Side-chain changes in a minibinder against Psychrobacter enoyl-CoA hydratase

Target sequence: MTYLAFYIAKQGKALDRIISMIDRSPYSHCELVIKNLGEQRYDCISSSHRDGGLRRKTIHMEPSHWVLIPVMCDIDYAVRWFNRRQNFKYDYLALIRTVIPGFYNPERRLFCSEACADMLELVDPASYGLRKLYKWALDNPAT

Starting binder, 75 residues: LRELKKLFKANEKLMHQAMVKLDEYLNANSDDDDDYYGDNGDEDDPFEEFMIRLIMFLLEQQKEIYKAIEEAKAQ

In silico complex, binder last:
Amino acid sequence: MTYLAFYIAKQGKALDRIISMIDRSPYSHCELVIKNLGEQRYDCISSSHRDGGLRRKTIHMEPSHWVLIPVMCDIDYAVRWFNRRQNFKYDYLALIRTVIPGFYNPERRLFCSEACADMLELVDPASYGLRKLYKWALDNPAT
Amino acid sequence: LRELKKLFKANEKLMHQAMVKLDEYLNANSDDDDDYYGDNGDEDDPFEEFMIRLIMFLLEQQKEIYKAIEEAKAQ
């Protein structure tokens, strides 16, 4: 079962609250969950500023800090997409572009929601902030 | 119009630099390996407060510059 996991900004630090205010949603980060490892541990792909950009890692997701929405995902596509882009950096400006129509298109830089949208094969992944991606997940249930 | 677009880019760069600096500061003051750890401090940190206010100011400024660009295009 694959998911989009959304981090609850109120549970985070000052930067998480800023991201939430800019995006106008309760979330500050998202992960594409490609495997449930049990014991609230998940195999995830996303772009993260703390990890220096696009990366795959195991995350322990406390239910009080995360909202998981099941999604349909071609896992093989997502993993290949990631493997071709492992040196991509994190980009805060991508978030701002989703709120203020931007002229910015940085080479090899991704915000978490943009990376997740691209791995899910969504049209115009750069247009997806956390709010839009969350709404898409609710509107396109995996059943 | 050219000058407004130049201001838009400059302000955008300042916002990015400010967000990166705040993030580096927050990570430097934490040795936890949890990526999305809960709020560890209840104390006011003057640097965090300043950076938040700066980023929100720059965001409001970005909105005003964008609005001015759109108005200039409509003339």
């Amino acid at each position: 079962m694959t998911y989009l996991a959304f981090y609850i900004a109120k549970q985070g630090k000052a930067l998480d609250r800023i991201i939430s205010m800019i995006d106008r949603s309760p979330y500050s980060h998202c992960e594409l969950v490609i495997k449930n490892l049990g014991e609230q541990r998940y195999d995830c792909i996303s772009s993260s500023h703390r990890d220096g950009g696009l990366r795959r890692k195991t995350i322990h997701m406390e239910p009080s800090h995360w909202v998981l929405i099941p999604v349909m995902c071609d896992i093989d596509y997502a993993v290949r997409w990631f493997n071709r882009r492992q040196n991509f950096k994190y980009d805060y400006l991508a978030l701002i572009r989703t709120v203020i129509p931007g002229f910015y298109n940085p080479e090899r830089r991704l915000f978490c929601s943009e990376a997740c949208a691209d791995m899910l094969e969504l049209v115009d992944p750069a247009s997806y902030g956390l709010r839009k991606l969350y709404k898409w997940a609710l509107d396109n249930p995996a059943t | 119009l050219r000058e407004l677009k130049k201001l838009f880019k400059a302000n955008e760069k300042l916002m990015h630099q400010a967000m990166v600096k705040l993030d580096e500061y927050l990570n430097a003051n934490s040795d936890d390996d949890d990526d999305y750890y809960g709020d560890n401090g209840d104390e006011d940190d003057p640097f965090e407060e300043f950076m938040i206010r700066l980023i929100m100011f720059l965001l409001e400024q970005q909105k005003e510059i964008y609005k001015a660009i759109e108005e200039a295009k409509a003339q």

The starting design laid two helices and their connecting loop against the enoyl-CoA hydratase. The site included a nonpolar surface formed by target Leu15, Ile18, Ile22, Leu93 and Ile96, which continued into a loop carrying Ile100, Pro101 and Phe103. Its more polar side included target Lys13, His29, His49 and Tyr92. All structures and shifts in binding were computed, and none was checked by experiment. Each candidate was made from the current lead and compared with it, beginning with the starting design.

1. F8I changed a phenylalanine in the binder's first helix that had rested against target Ile100 and Phe103. The predicted affinity for F8I was compromised, and the starting design remained the current lead. The candidate could not be placed reliably on the target, so its contacts were unknown. A shorter, branched side chain may have covered this nonpolar loop less well than the flat ring.

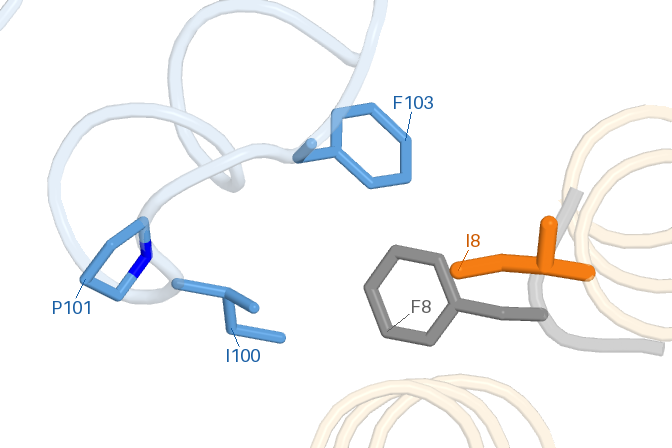
F8I beside target Ile100, Pro101 and Phe103, with the old side chain in gray, the new one in orange and target residues in blue. Throughout, dashed lines are the polar contacts of just the one model drawn; the text counts only contacts that most of the models share.

2. K5Y/L26E altered both ends of the first helix, where Lys5 had made no steady contact and Leu26 had leaned on target Lys13. If tested, this pair should come out far ahead of the starting design, and it became the current lead. Tyr5 lay against target Phe103. Glu26 touched target Lys13 and Ala14, made a backbone hydrogen bond to Lys13, and hydrogen-bonded to the backbone of Ala14 and Leu15. Binder Glu12 also gained a salt bridge to target Arg97. A carboxylate suits the exposed backbone amides at the start of a helix, and the new ring probably added nonpolar coverage, but the two contributions could not be separated.

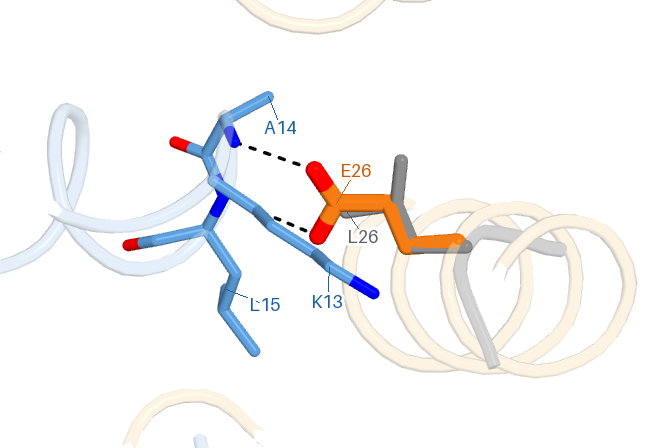
L26E with target Lys13, Ala14 and Leu15.

3. M19Q replaced a first-helix methionine that had contacted target Tyr92. Predicted affinity for the target worsened sharply, and the change was dropped. No dependable bound arrangement emerged. Glutamine is close to methionine in size, so the likely cost was putting a polar amide where a nonpolar side chain had met the target's ring.

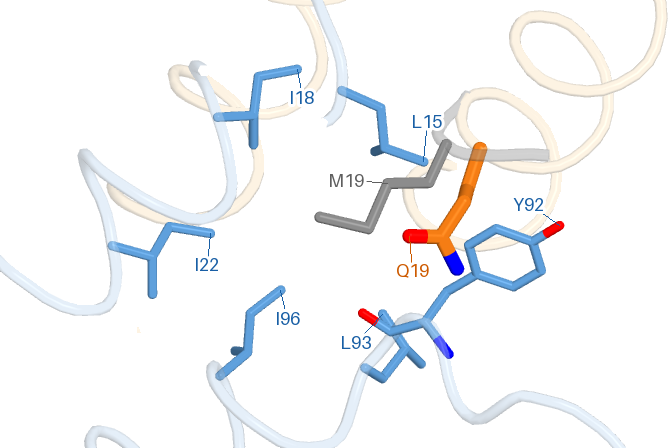
M19Q laid onto the earlier design's pose, among target Leu15, Ile18, Ile22, Tyr92, Leu93 and Ile96.

4. E26W exchanged the glutamate that had hydrogen-bonded to the backbone of target Ala14 and Leu15 for tryptophan. Modelled affinity for E26W was severely compromised, so Glu26 stayed. The binder's position on the target was too uncertain to read contacts from. An indole is bulky and cannot accept hydrogen bonds as a carboxylate does, and either property could have accounted for the loss.

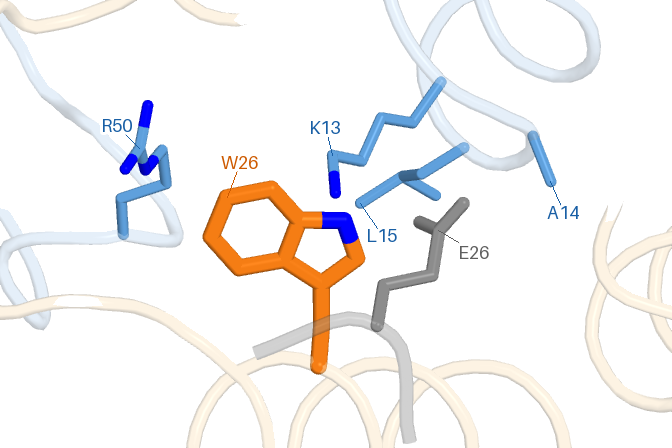
E26W with target Lys13, Ala14, Leu15 and Arg50.

5. F8W/L59E changed one residue in each helix. Phe8 had touched target Ile100, Gly102 and Phe103, while Leu59 had touched target Ile22 and Ile96. In a test, this candidate would be expected to fall behind the current lead, and it was set aside. Trp8 still reached the target loop, at Ile100, Pro101 and Phe103, whereas Glu59 kept target Ile22 but lost Ile96. A charge among isoleucines was a plausible cause, although the larger ring at position 8 may also have contributed.

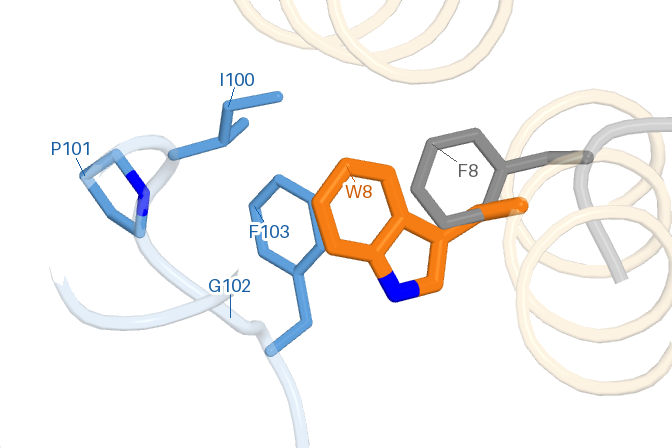
F8W with target Ile100, Pro101, Gly102 and Phe103.

6. E26L/I52L restored the original leucine at position 26 and swapped a second-helix isoleucine for its isomer. Glu26 had bonded to the target segment from Lys13 to Leu15, and Ile52 had sat against target Ala14 and Ile18. Computed affinity worsened greatly, and neither change was kept. There was no trustworthy model of the complex. Losing the glutamate's hydrogen bonds would fit the result for E26W, but an effect of I52L could not be excluded.

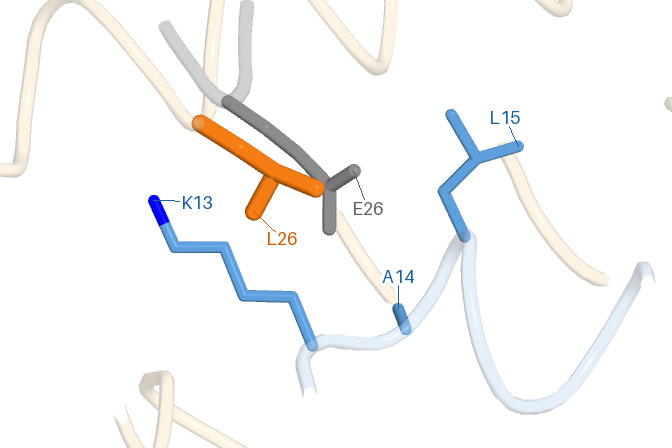
E26L with target Lys13, Ala14 and Leu15.

7. M15L replaced a first-helix methionine that had rested on target Ile96. The predicted affinity for M15L was heavily compromised, and the current lead stood. Leu15 of the binder still touched target Ile96. Elsewhere, binder Lys63 came near the like charge of target Arg24, and binder Tyr36 and Met56 lost contact with target Arg50 and Met21, respectively. The contacts at position 15 itself did not explain so large a drop.

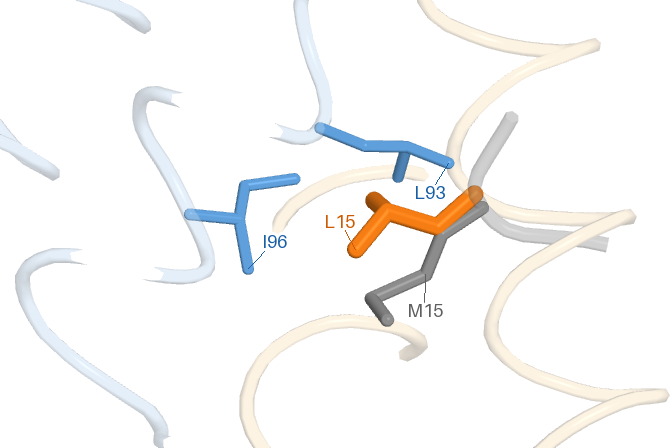
M15L with target Leu93 and Ile96.

8. Y66E replaced a second-helix tyrosine that had covered target Ile100 and Pro101. If tested, Y66E should finish far behind the current lead, and it was not carried forward. Glu66 kept only target Ile100, while binder Phe8, His16 and Leu59 lost their respective contacts with target Ile100, Tyr92 and Ile96. Aromatic rings pack well against proline, and substituting a charge probably unsettled the fit beyond this one position.

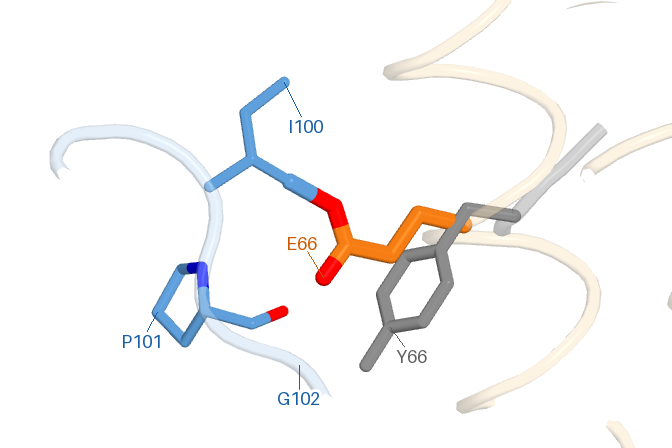
Y66E with target Ile100, Pro101 and Gly102.

9. D23S shortened a first-helix residue that had touched target Leu15 and hydrogen-bonded to target His49 and Tyr92. Predicted affinity for the target improved, making this the current lead. Ser23 kept both hydrogen bonds and gave up the leucine contact. Binder Asn27 now met target Arg50, and binder Tyr36 left target His29 and gained hydrogen bonds to Asp51 and Arg55. The small, neutral hydroxyl may have satisfied the same partners without the cost of partly burying a charge.

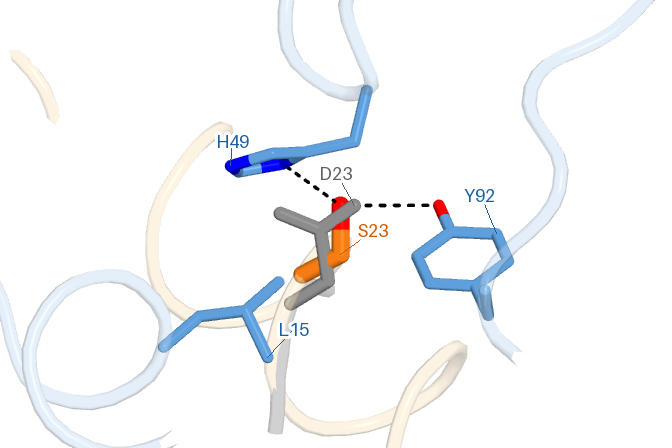
D23S with target Leu15, His49 and Tyr92.

10. E48Q/I52R made the second helix more positive. Glu48 had touched target Ala14, and Ile52 had touched target Ala14 and Ile18. Modelled affinity for the pair was compromised, and both changes were discarded. Gln48 held its contact, but Arg52 retained only target Ile18. Binder Asp44 gained a salt bridge to target Arg17, while binder Tyr36 lost its hydrogen bonds to target Asp51 and Arg55. Arginine may have suited this nonpolar spot poorly, though neither change was tried alone.

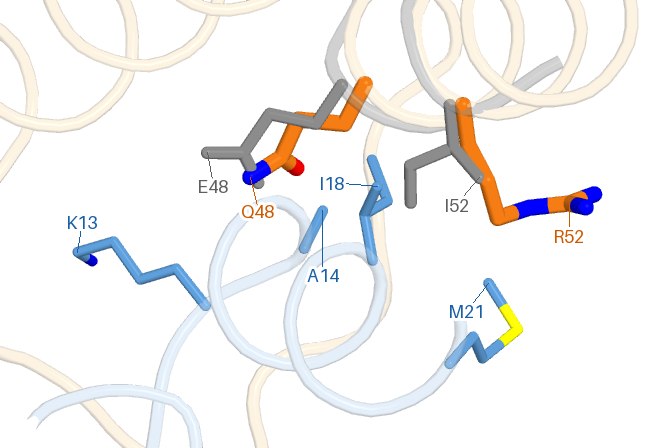
I52R and E48Q with target Lys13, Ala14, Ile18 and Met21.

11. L59Y enlarged the second-helix residue that had lain against target Ile22 and Ile96. If tested, L59Y should come out ahead, and it took over as the current lead. Tyr59 kept both partners and also reached target Ile100. Binder Met56 picked up target Ile22, and binder Glu26 stopped packing against target Ala14. The ring probably filled the space among these isoleucines more completely than leucine had.

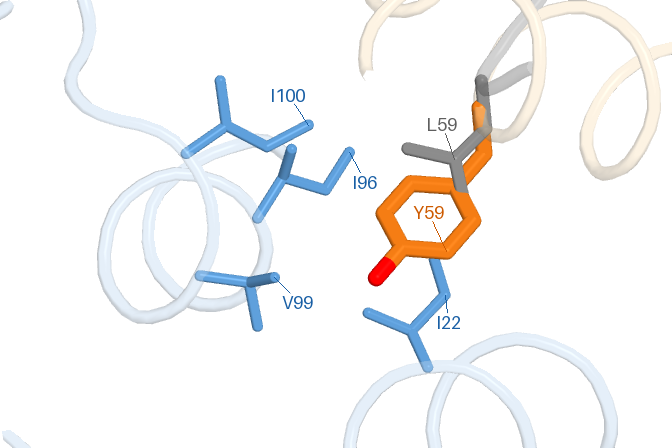
L59Y with target Ile22, Ile96, Val99 and Ile100.

12. D44F put an aromatic ring in the binder's loop, where Asp44 had no lasting contact in the current lead. Computed affinity was roughly maintained, and the change was not adopted. Phe44 found no steady partner either, although binder Glu26 regained its packing against target Ala14. The position apparently lay too far from the target for its chemistry to matter much.

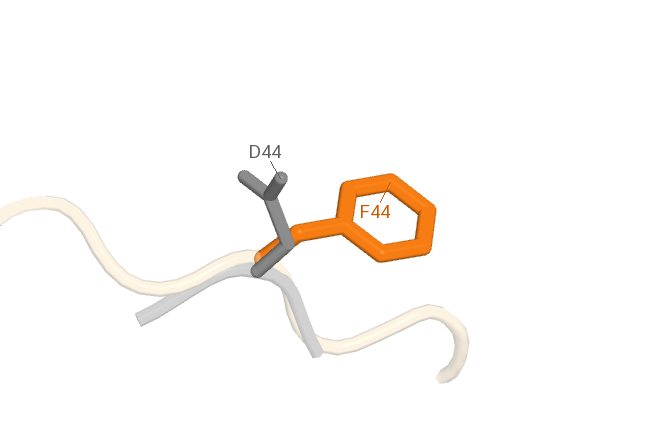
D44F, with no target residue close enough to be drawn.

13. M15L was made again, now alongside Ser23 and Tyr59, with binder Met15 still resting on target Ile96 beforehand. Predicted affinity for M15L was essentially unaltered, and methionine was retained. The leucine touched target Leu93 as well as Ile96, while binder Asn27, Tyr36 and Tyr37 each lost a contact on the polar side. The contrast with candidate 7 suggested that tolerance for leucine depended on the surrounding design.

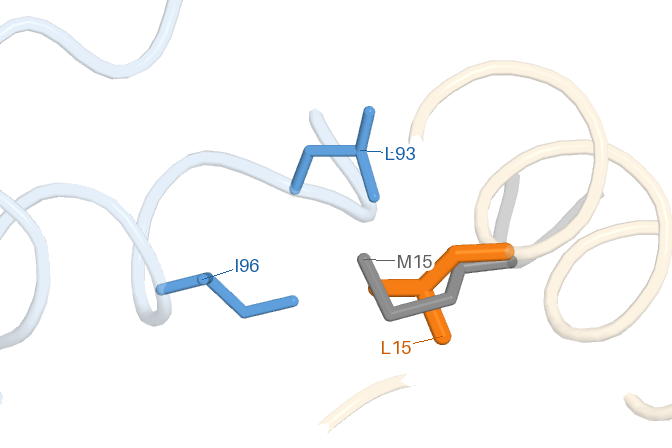
M15L beside target Leu93 and Ile96.

14. D39T changed a binder loop aspartate that had only grazed target Gln11 and His65. In a test, it should come out about level with the current lead, which was left as it was. Thr39 brushed target Gln11 and Lys13, and binder Tyr36 and Tyr37 lost hydrogen bonds to target Asp51 and Ser48, respectively. Position 39 seemed peripheral, and those loop bonds did not appear decisive.

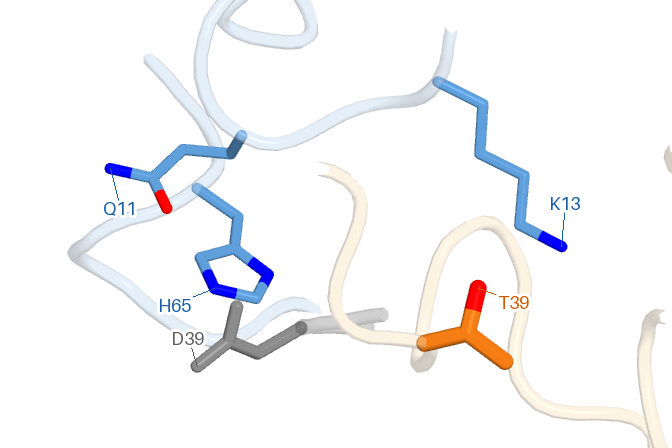
D39T with target Gln11, Lys13 and His65.

15. I52Y replaced the second-helix isoleucine then in contact with target Ala14, Arg17 and Ile18. Predicted affinity for the target was approximately maintained, so Ile52 stayed. Tyr52 kept target Arg17 and Ile18 but lost Ala14, and binder Met56 shifted from target Ile22 to Ile18. The ring appeared to rearrange the nonpolar packing without adding to it overall.

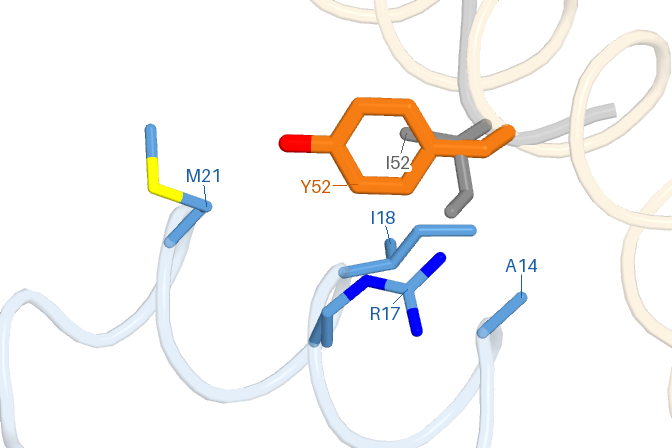
I52Y with target Ala14, Arg17, Ile18 and Met21.

16. M19Q was repeated on the current lead, in which Met19 still lay against target Tyr92. Modelled affinity for M19Q was severely compromised, and the change was rejected. Gln19 touched target Tyr92 and Leu93. Contacts shifted along the first helix: binder Tyr5 lost target Phe103, which binder Glu12 and Met15 picked up, and binder His16 lost target Tyr92. As in candidate 3, the likely problem was an amide in largely nonpolar surroundings.

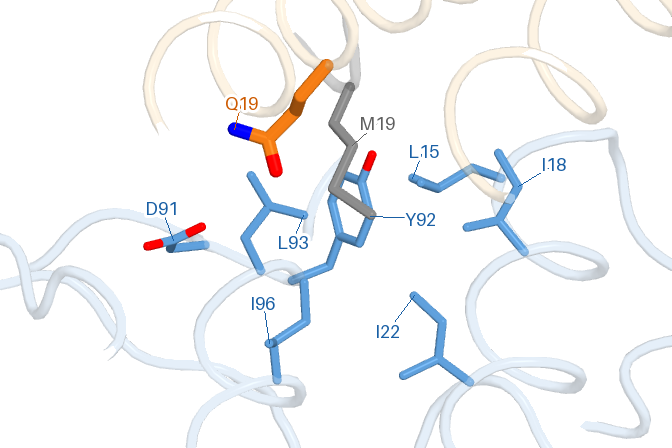
M19Q among target Leu15, Ile18, Ile22, Tyr92, Leu93 and Ile96.

The best design overall was candidate 11, which carried K5Y/D23S/L26E/L59Y and was predicted to bind far better than the starting design, with a confidently modelled interface.

Final sequence: LRELYKLFKANEKLMHQAMVKLSEYENANSDDDDDYYGDNGDEDDPFEEFMIRLIMFLYEQQKEIYKAIEEAKAQ

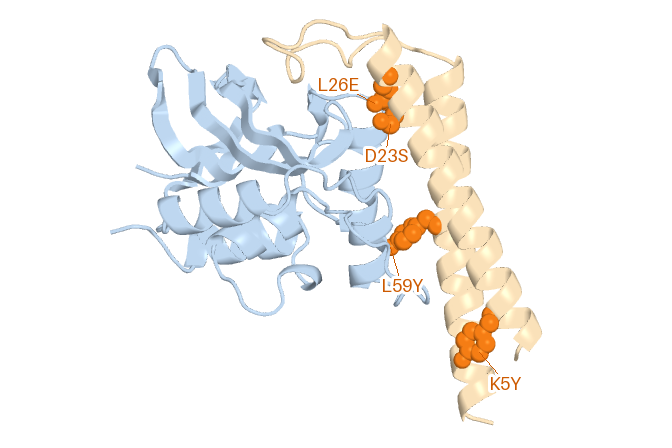
The whole final complex, with the target in pale blue, the binder in pale orange and the side chains that differ from the start as orange spheres.

On the target's nonpolar side, the predictions favored aromatic binder residues: Phe8 against target Ile100 and Phe103, Tyr59 among target Ile22, Ile96 and Ile100, and Tyr66 over target Ile100 and Pro101. Binder Tyr5 added contact with target Phe103, though its benefit was never isolated. Methionine was strongly preferred to glutamine at binder position 19, beside target Tyr92. It was also the safer choice at position 15, while position 52 accepted isoleucine or tyrosine.

On the polar side, the predictions favored a small, neutral hydrogen-bonding residue at binder position 23, facing target His49 and Tyr92, and a glutamate at position 26 for the backbone of target Ala14 and Leu15. Binder Tyr36 and Tyr37 made extensive contacts but were never varied, and the changes at loop positions 39 and 44 made little difference. The predictions argued against removing the ring at position 8, replacing Glu26 with a hydrophobic residue, or placing a polar amide at 19 or a carboxylate at 66. Charges at positions 52 and 59 also looked unfavorable, although that evidence came only from paired changes.